Our target is an MRH domain-containing protein from Bdelloidea.

Here is the target sequence: MGIPAFRHIRNGEFYYSYNPCYPFSEESACINVAICQIYKDESASFILGYNSQVTWSISADGKVTLIYSTDDRQTIVNLVCSQELDQLIINGEYEHKHYNLTLSSKCACWNQC

And here is the starting minibinder: MKEIIMTNKDFPGLHLNIILNALQEVKEEIDFSEFEDDEEAAEYIEDLLKDKLSKKGGFPPKISVEVK

Computed backbone of the complex, before any changes:
Amino acid sequence: MGIPAFRHIRNGEFYYSYNPCYPFSEESACINVAICQIYKDESASFILGYNSQVTWSISADGKVTLIYSTDDRQTIVNLVCSQELDQLIINGEYEHKHYNLTLSSKCACWNQC
Amino acid sequence: MKEIIMTNKDFPGLHLNIILNALQEVKEEIDFSEFEDDEEAAEYIEDLLKDKLSKKGGFPPKISVEVK
């Protein structure tokens, strides 16, 4: 059972936790997940994606996007190559149960990890 | 250039970088003008990715590929 690589990144009334490489568990609902959404008061949590249910997209201009799915939620993670400190940006819930995140990391660069 | 979409099901956790490198290699190797349509390109890319990921990760992946 792992830990999130990014823990409790805040956007609005929620915290978000994410590990793009290994599953983690957090709170009672998020067991072996890739992405967990948690109310700030920890009254509830929701699975936003599993490491085993992901679609990878490389666009015409070379941008890489991951799309995570669960039974009722979808989360898009935009990968940004960066040599700076790893950062998870929560862009928000752009449609009901549809989320947009950005992962900025050297691991999003070709041959950098 | 066309968009390549790879869906991974029941694949044990591979490092993000292994998948990125395989996708970038395919992007650099593929000439979409050599295919009759997107479906033909997707079938070829799927086989190519399965081979690359198997070699990099040590397990044959369960993936499907679309081209748009």

Every structure and every verdict on binding comes from a prediction of the interface, not from a measurement.

We begin with Ile4Tyr/Gln24Val. Given these substitutions, the binder is predicted to bind far less strongly, so the starting design remains the incumbent, our best so far. Ile4, on the binder's first strand, pairs its backbone with target Ile58 and rests against it, while Gln24, on the first helix, meets target Trp110. The variant cannot be placed reliably on the target, and we cannot tell which substitution is responsible.

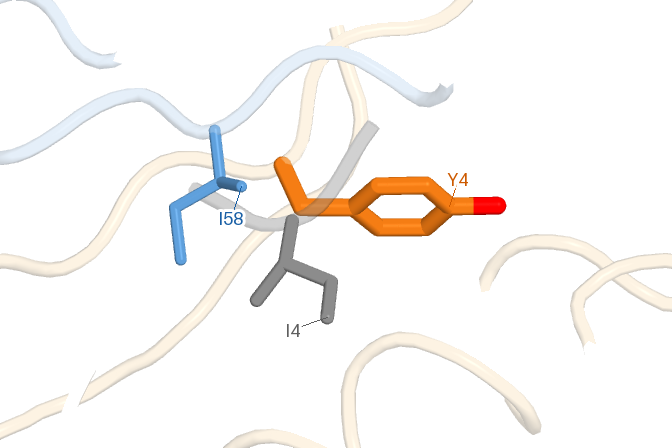
Ile4Tyr beside target Ile58, with the old side chain in gray, the new one in orange and the target in blue. Only one of the repeated predictions is pictured each time, with dashes for its possible hydrogen bonds; only those that persist from model to model count as bonds in the text.

The Phe11Trp/Ile19Leu variant shows poorer predicted binding and is set aside. In the binder, loop residue Phe11 only grazes target Ser52, and helix residue Ile19 lies against target Trp56. Both substitutions keep a hydrophobic side chain, so shape may be the issue, but there is no dependable model of the complex to inspect.

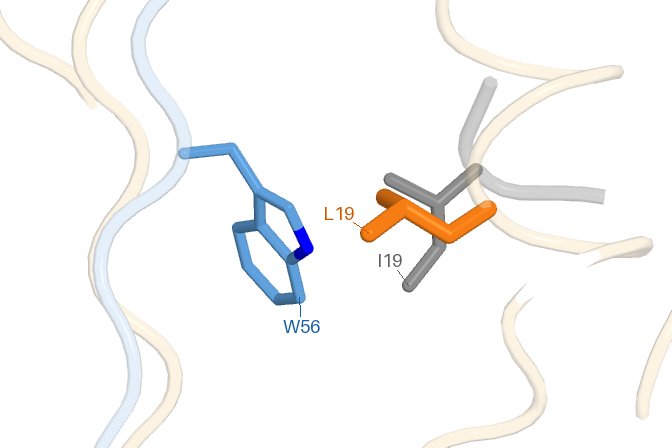
Ile19Leu next to target Trp56.

Next comes Leu16Glu, and the computed verdict is detrimental. Leu16, on the binder's first helix, nestles among target Trp56, Leu79 and Cys107. With glutamate, no convincing complex emerges, plausibly because burying a charge among these nonpolar groups is costly. Leucine stays.

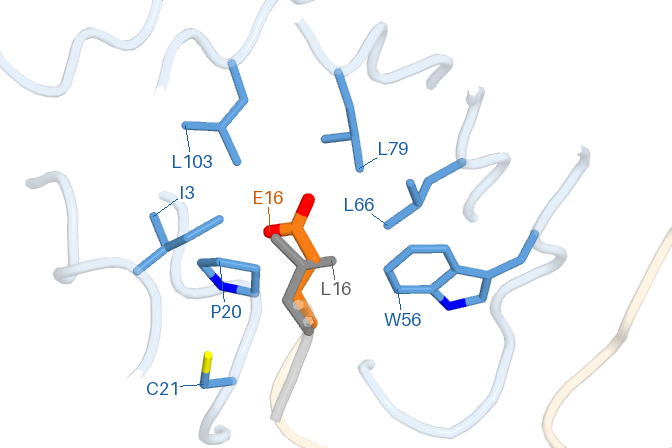
Leu16Glu among target residues including Trp56, Leu79 and Leu103.

For Met6Ser, the predicted result is a loss relative to the incumbent. Binder Met6 both hydrogen-bonds to target Trp56, backbone to backbone, and lies against it. Serine could make the same backbone bond, yet its binding mode is uncertain, which suggests that the long nonpolar side chain matters. We keep methionine.

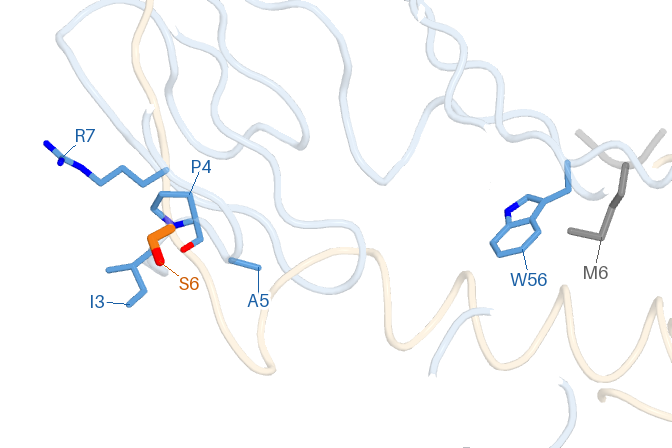
Met6Ser, overlaid on the earlier design's pose, near target Ile3, Pro4 and Trp56.

Variant Leu16Arg behaves in the prediction as a severely compromised binder and is dropped. No trustworthy arrangement replaces leucine's contacts with target Trp56, Leu79 and Cys107. Since both signs of charge have now lost, the likely problem is charge itself in a greasy patch, perhaps compounded by arginine's length.

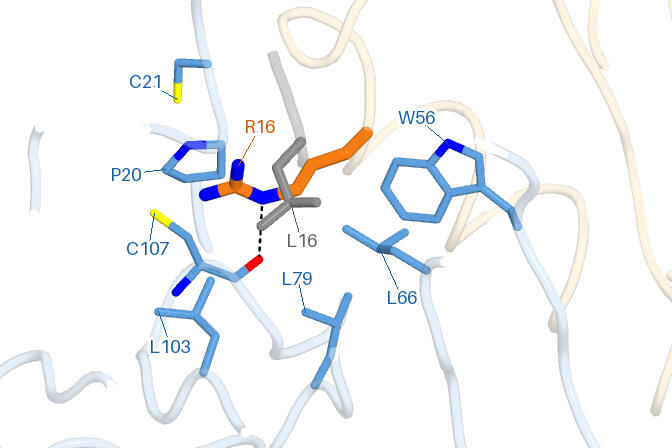
Leu16Arg facing target Trp56, Leu79 and Cys107.

If we make Lys27Tyr, the binder is expected to bind more strongly, and this becomes the incumbent. Lys27, further along the helix, touched target Ile58. Tyrosine keeps that contact, reaches target Gly62, and hydrogen-bonds to the target backbone at Ala60 and Gly62. A ring tipped with a hydroxyl seems well suited to a nonpolar side chain bordered by exposed backbone. The gain comes even though binder Leu16 loses touch with target Leu79.

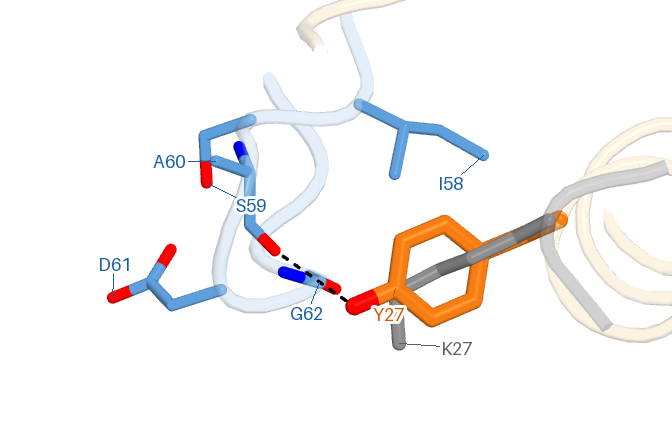
Lys27Tyr alongside the target stretch from Ile58 to Gly62.

The Gln24Lys variant shows essentially unchanged predicted binding. Lysine leans on target Trp110 as glutamine did, probably because both offer methylene groups to the ring. The incumbent keeps Gln24.

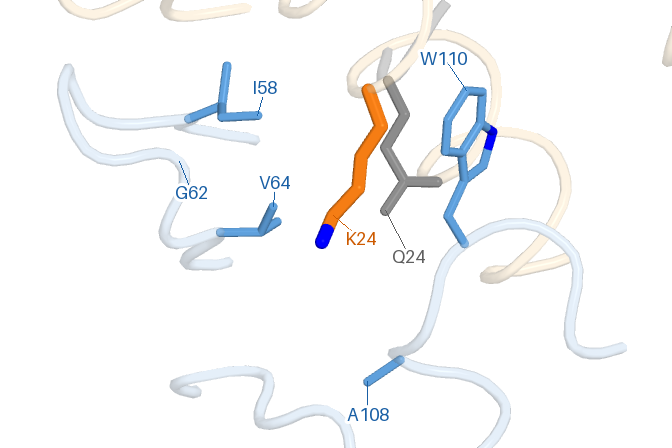
Gln24Lys with target Ile58, Val64 and Trp110.

We turn to Lys2Ile/His15Trp, where the computed verdict is strongly detrimental. Both positions lie in binder loops: Lys2 skims target Ile58 and Ala60, and His15 rests on target Tyr22. Tryptophan might be too bulky there, but with paired substitutions and no reliable placement, that is a guess. Neither is kept.

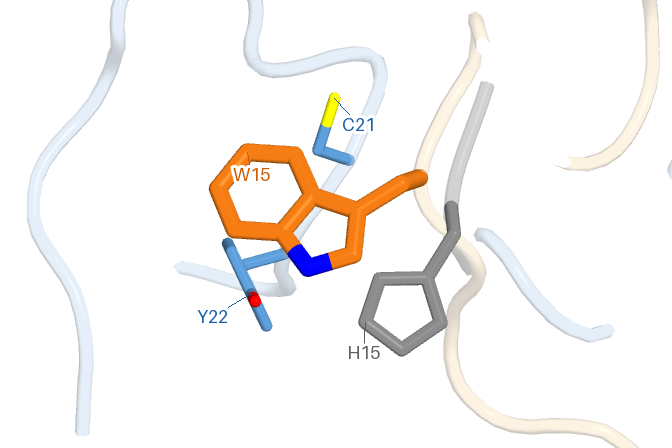
His15Trp near target Cys21 and Tyr22.

When we examine Asn17His/Leu20Val, the predicted result is a gain, and both helix substitutions join the incumbent. Binder Asn17 touched target Cys113 and hydrogen-bonded to its backbone; histidine gives up the bond but lies against both Cys107 and Cys113. Binder Leu20 met target Val64 and Ala108, which the smaller valine only brushes. Elsewhere, binder Gln24 gains target Ile58, and binder Tyr27 trades target Gly62 for Ser59. The helix may be settling differently, though neither substitution can take the credit alone.

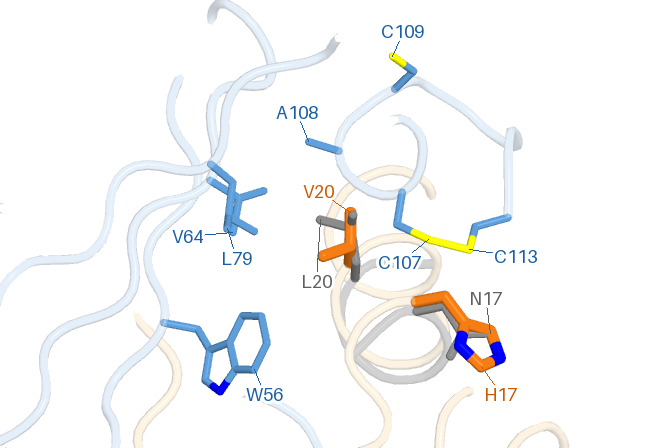
Asn17His/Leu20Val with target Val64, Cys107, Ala108 and Cys113.

Variant Ile5Val is modelled as equivalent to the incumbent and is not adopted. Either side chain on this binder strand makes only glancing contact with target Thr55, Trp56 and Ser57, so removing a methyl group presumably costs little.

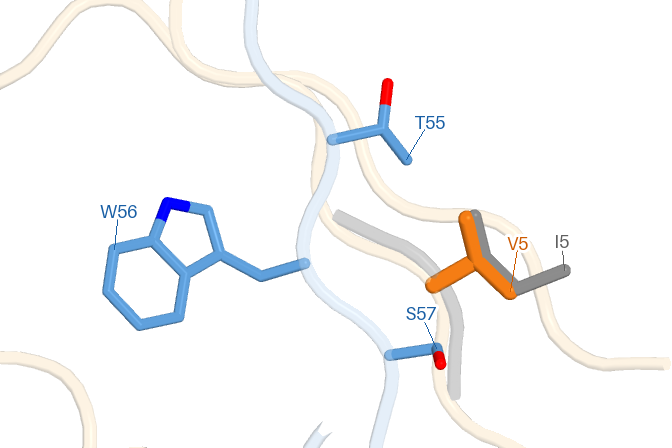
Ile5Val opposite target Thr55, Trp56 and Ser57.

With His15Pro/Asn21Asp, the binder is predicted to bind more strongly, and we carry both forward. Proline largely gives up histidine's contact with target Tyr22. Binder Asn21 had been only lightly touching target Asn111 and Cys113, whereas aspartate sits against target Trp110 and hydrogen-bonds to the backbone of Asn111. Binder Val20 also reaches target Ala108, and binder Tyr27 recovers its bond to target Gly62, although some other packing is lost. Aspartate is a good hydrogen-bond acceptor and proline may stiffen the loop; either could contribute.

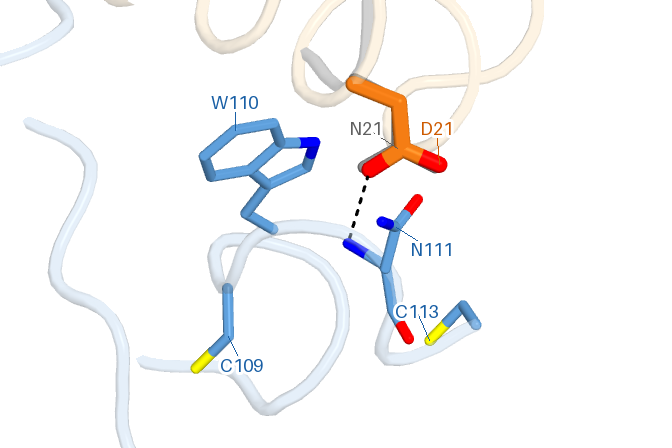
Asn21Asp beside target Cys109, Trp110, Asn111 and Cys113.

The Glu28Asp variant shows about the same computed binding, so Glu28 stays. Both acids reach target Trp110 from the binder's helix, and the contact apparently tolerates a shorter side chain.

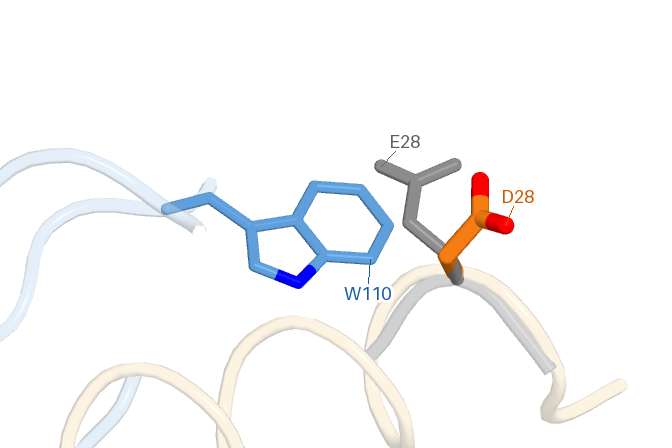
Glu28Asp next to target Trp110.

For Pro15Gly/Tyr27Glu, the predicted verdict is detrimental, and the incumbent stands. Glycine, like proline, hardly engages the target. Glutamate still touches target Ile58 and Ala60, but loses tyrosine's packing against Gly62 and its hydrogen bonds to the target backbone. New contacts from binder Leu23 and Gln24 do not make up the difference. The missing ring is a plausible cause, as is a floppier loop.

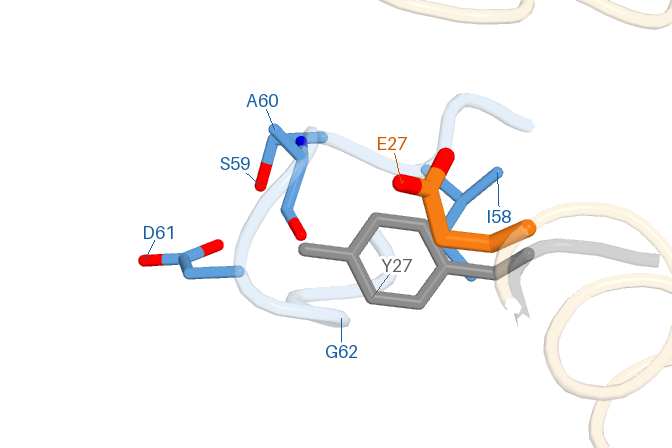
Tyr27Glu alongside target Ile58, Ala60 and Gly62.

The next step examines Thr7Lys, and the result is a predicted gain, giving us a new incumbent. On the binder's strand, threonine hydrogen-bonded to target Thr55; lysine lies against that residue instead, perhaps using its long hydrocarbon stem. Meanwhile, binder Leu23 and Gln24 pick up target Ile58, and Gln24 bonds to the backbone of target Gly62 as binder Tyr27 lets go of it. The benefit may therefore come partly from a wider adjustment of the interface.

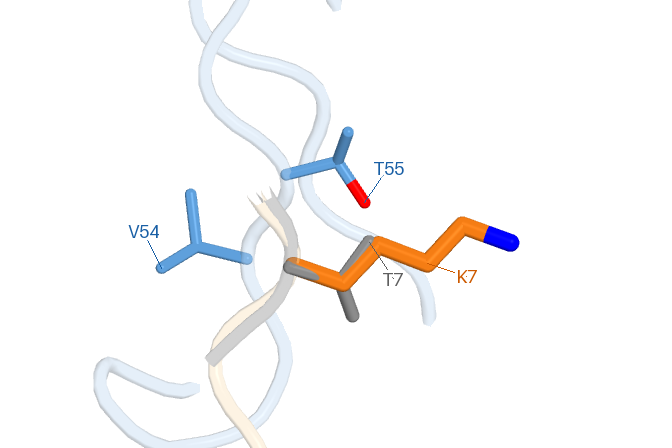
Thr7Lys near target Val54 and Thr55.

Variant Pro12Ala/Leu16Met comes out as a weaker predicted binder and is discarded. Binder loop position 12 has no lasting contact with the target, before or after. Methionine keeps target Pro20, Trp56 and Leu79, loses Cys107, and adds Ile3 and Leu103. Binder Phe11 and Val20 gain packing too, but binder Asn8 loses its hydrogen bonds to the target backbone at Asn51 and Val54. Extra packing may be coming at the expense of strand pairing.

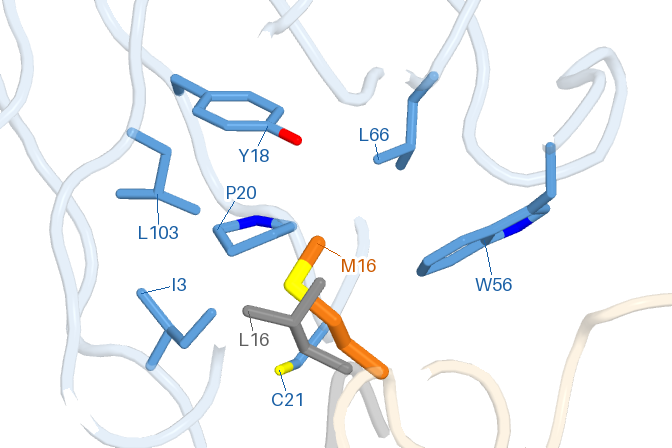
Leu16Met among target Ile3, Pro20, Trp56 and Leu103.

If we introduce Ile4Val/Leu23Phe, the binder is expected to bind far less strongly, so we keep neither. Valine preserves the backbone bond with target Ile58 but no longer packs against it. Phenylalanine, like leucine, touches target Trp56 and Ile58, yet binder Asp21 loses target Trp110, and binder Gln24 loses target Ile58 and Gly62. The smaller strand residue may leave a gap, or the larger helix residue may prop the helix away.

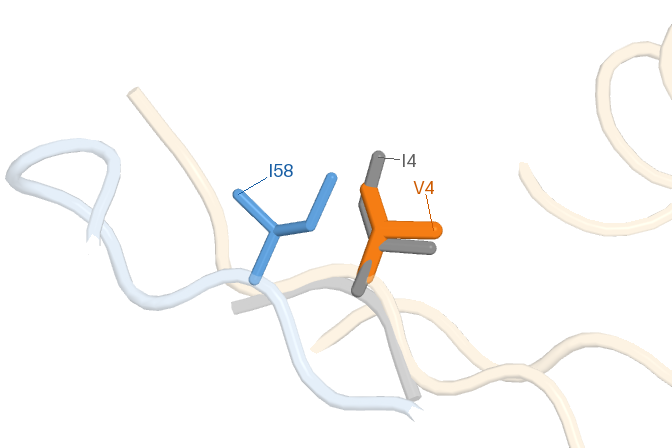
Ile4Val beside target Ile58.

The Ile5Phe/Leu16Met variant shows poorer modelled binding and is not retained. Phenylalanine turns a glancing contact into packing with target Thr55, Ser57 and Ile67, while methionine again exchanges target Cys107 for Leu103. Once more, binder Asn8 loses its bonds to target Asn51 and Val54. That repetition casts suspicion on methionine, though we have not seen it alone.

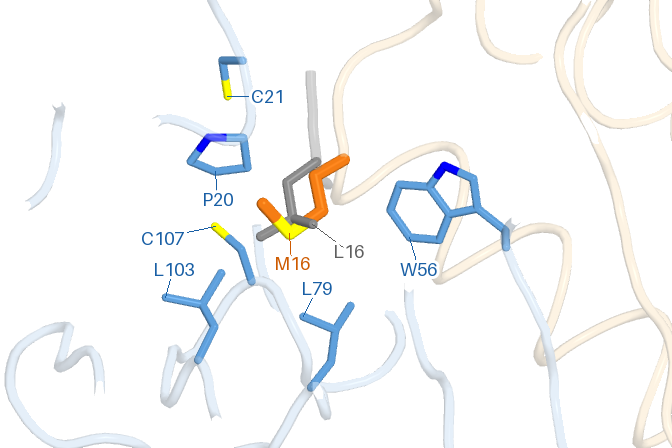
Leu16Met with target Trp56, Leu79, Leu103 and Cys107.

Now take Val26Ala: the computed verdict is strongly detrimental, and valine stays. Neither residue at this helix position makes sustained contact with the target, and only binder Asn8's packing against target Val54 disappears. The contacts do not explain so large a loss; perhaps valine supports the binder's own fold.

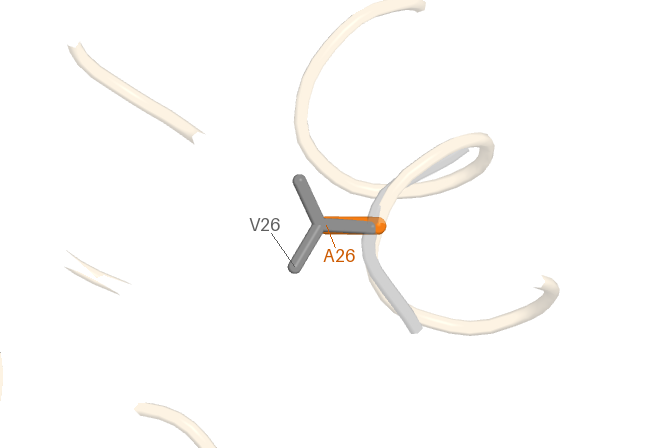
Val26Ala, with no target residue close enough to draw.

Examining Glu3Thr/Lys50Thr, we find predicted parity with the incumbent, which stays as it is. Binder Glu3 hydrogen-bonded to target Ser57 and touched Ser59, both of which threonine merely skims. Position 50, on the binder's second helix, has no persistent target contact either way. Binder Asn8 sheds some contacts but keeps its backbone pairing with target Val54. The lost interactions appear dispensable.

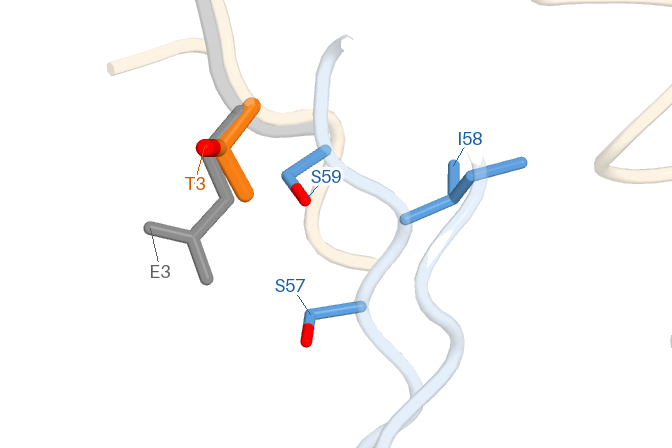
Glu3Thr opposite target Ser57, Ile58 and Ser59.

The best design overall therefore carries Thr7Lys/His15Pro/Asn17His/Leu20Val/Asn21Asp/Lys27Tyr. It is predicted to bind far better than the starting design, and its interface is modelled with confidence.

Here is its sequence: MKEIIMKNKDFPGLPLHIIVDALQEVYEEIDFSEFEDDEEAAEYIEDLLKDKLSKKGGFPPKISVEVK

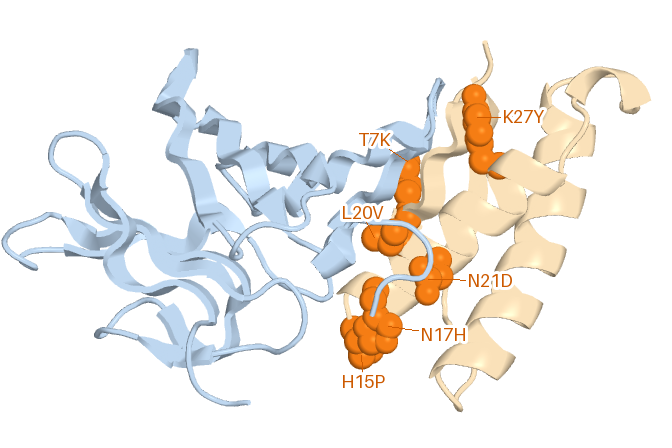
The whole final complex, with the target in pale blue, the binder in pale orange and the side chains that differ from the start as orange spheres.

So what does this target want? The predictions favor a binder strand whose Ile4, Met6 and Asn8 pair with the backbone of target Ile58, Trp56 and Val54, with a long nonpolar side chain at position 6 and lysine rather than threonine at 7. On the binder's helix, they favor Leu16 in the hydrophobic patch around target Trp56, accompanied by aliphatic Ile19 and Leu23, and a tyrosine at 27 that combines packing with hydrogen bonding to the target backbone. Binder Asp21, Gln24, Glu25 and Glu28 gather at target Trp110, with some latitude at 24 and 28. His17 with Val20, and Pro15 with Asp21, are supported only as pairs.

The predictions disfavor charge at binder position 16, serine at 6 and alanine at 26, even though that position lies off the interface. More tentatively, they argue against resizing Ile4 or Leu23, and against extra packing that costs the strand its backbone pairing.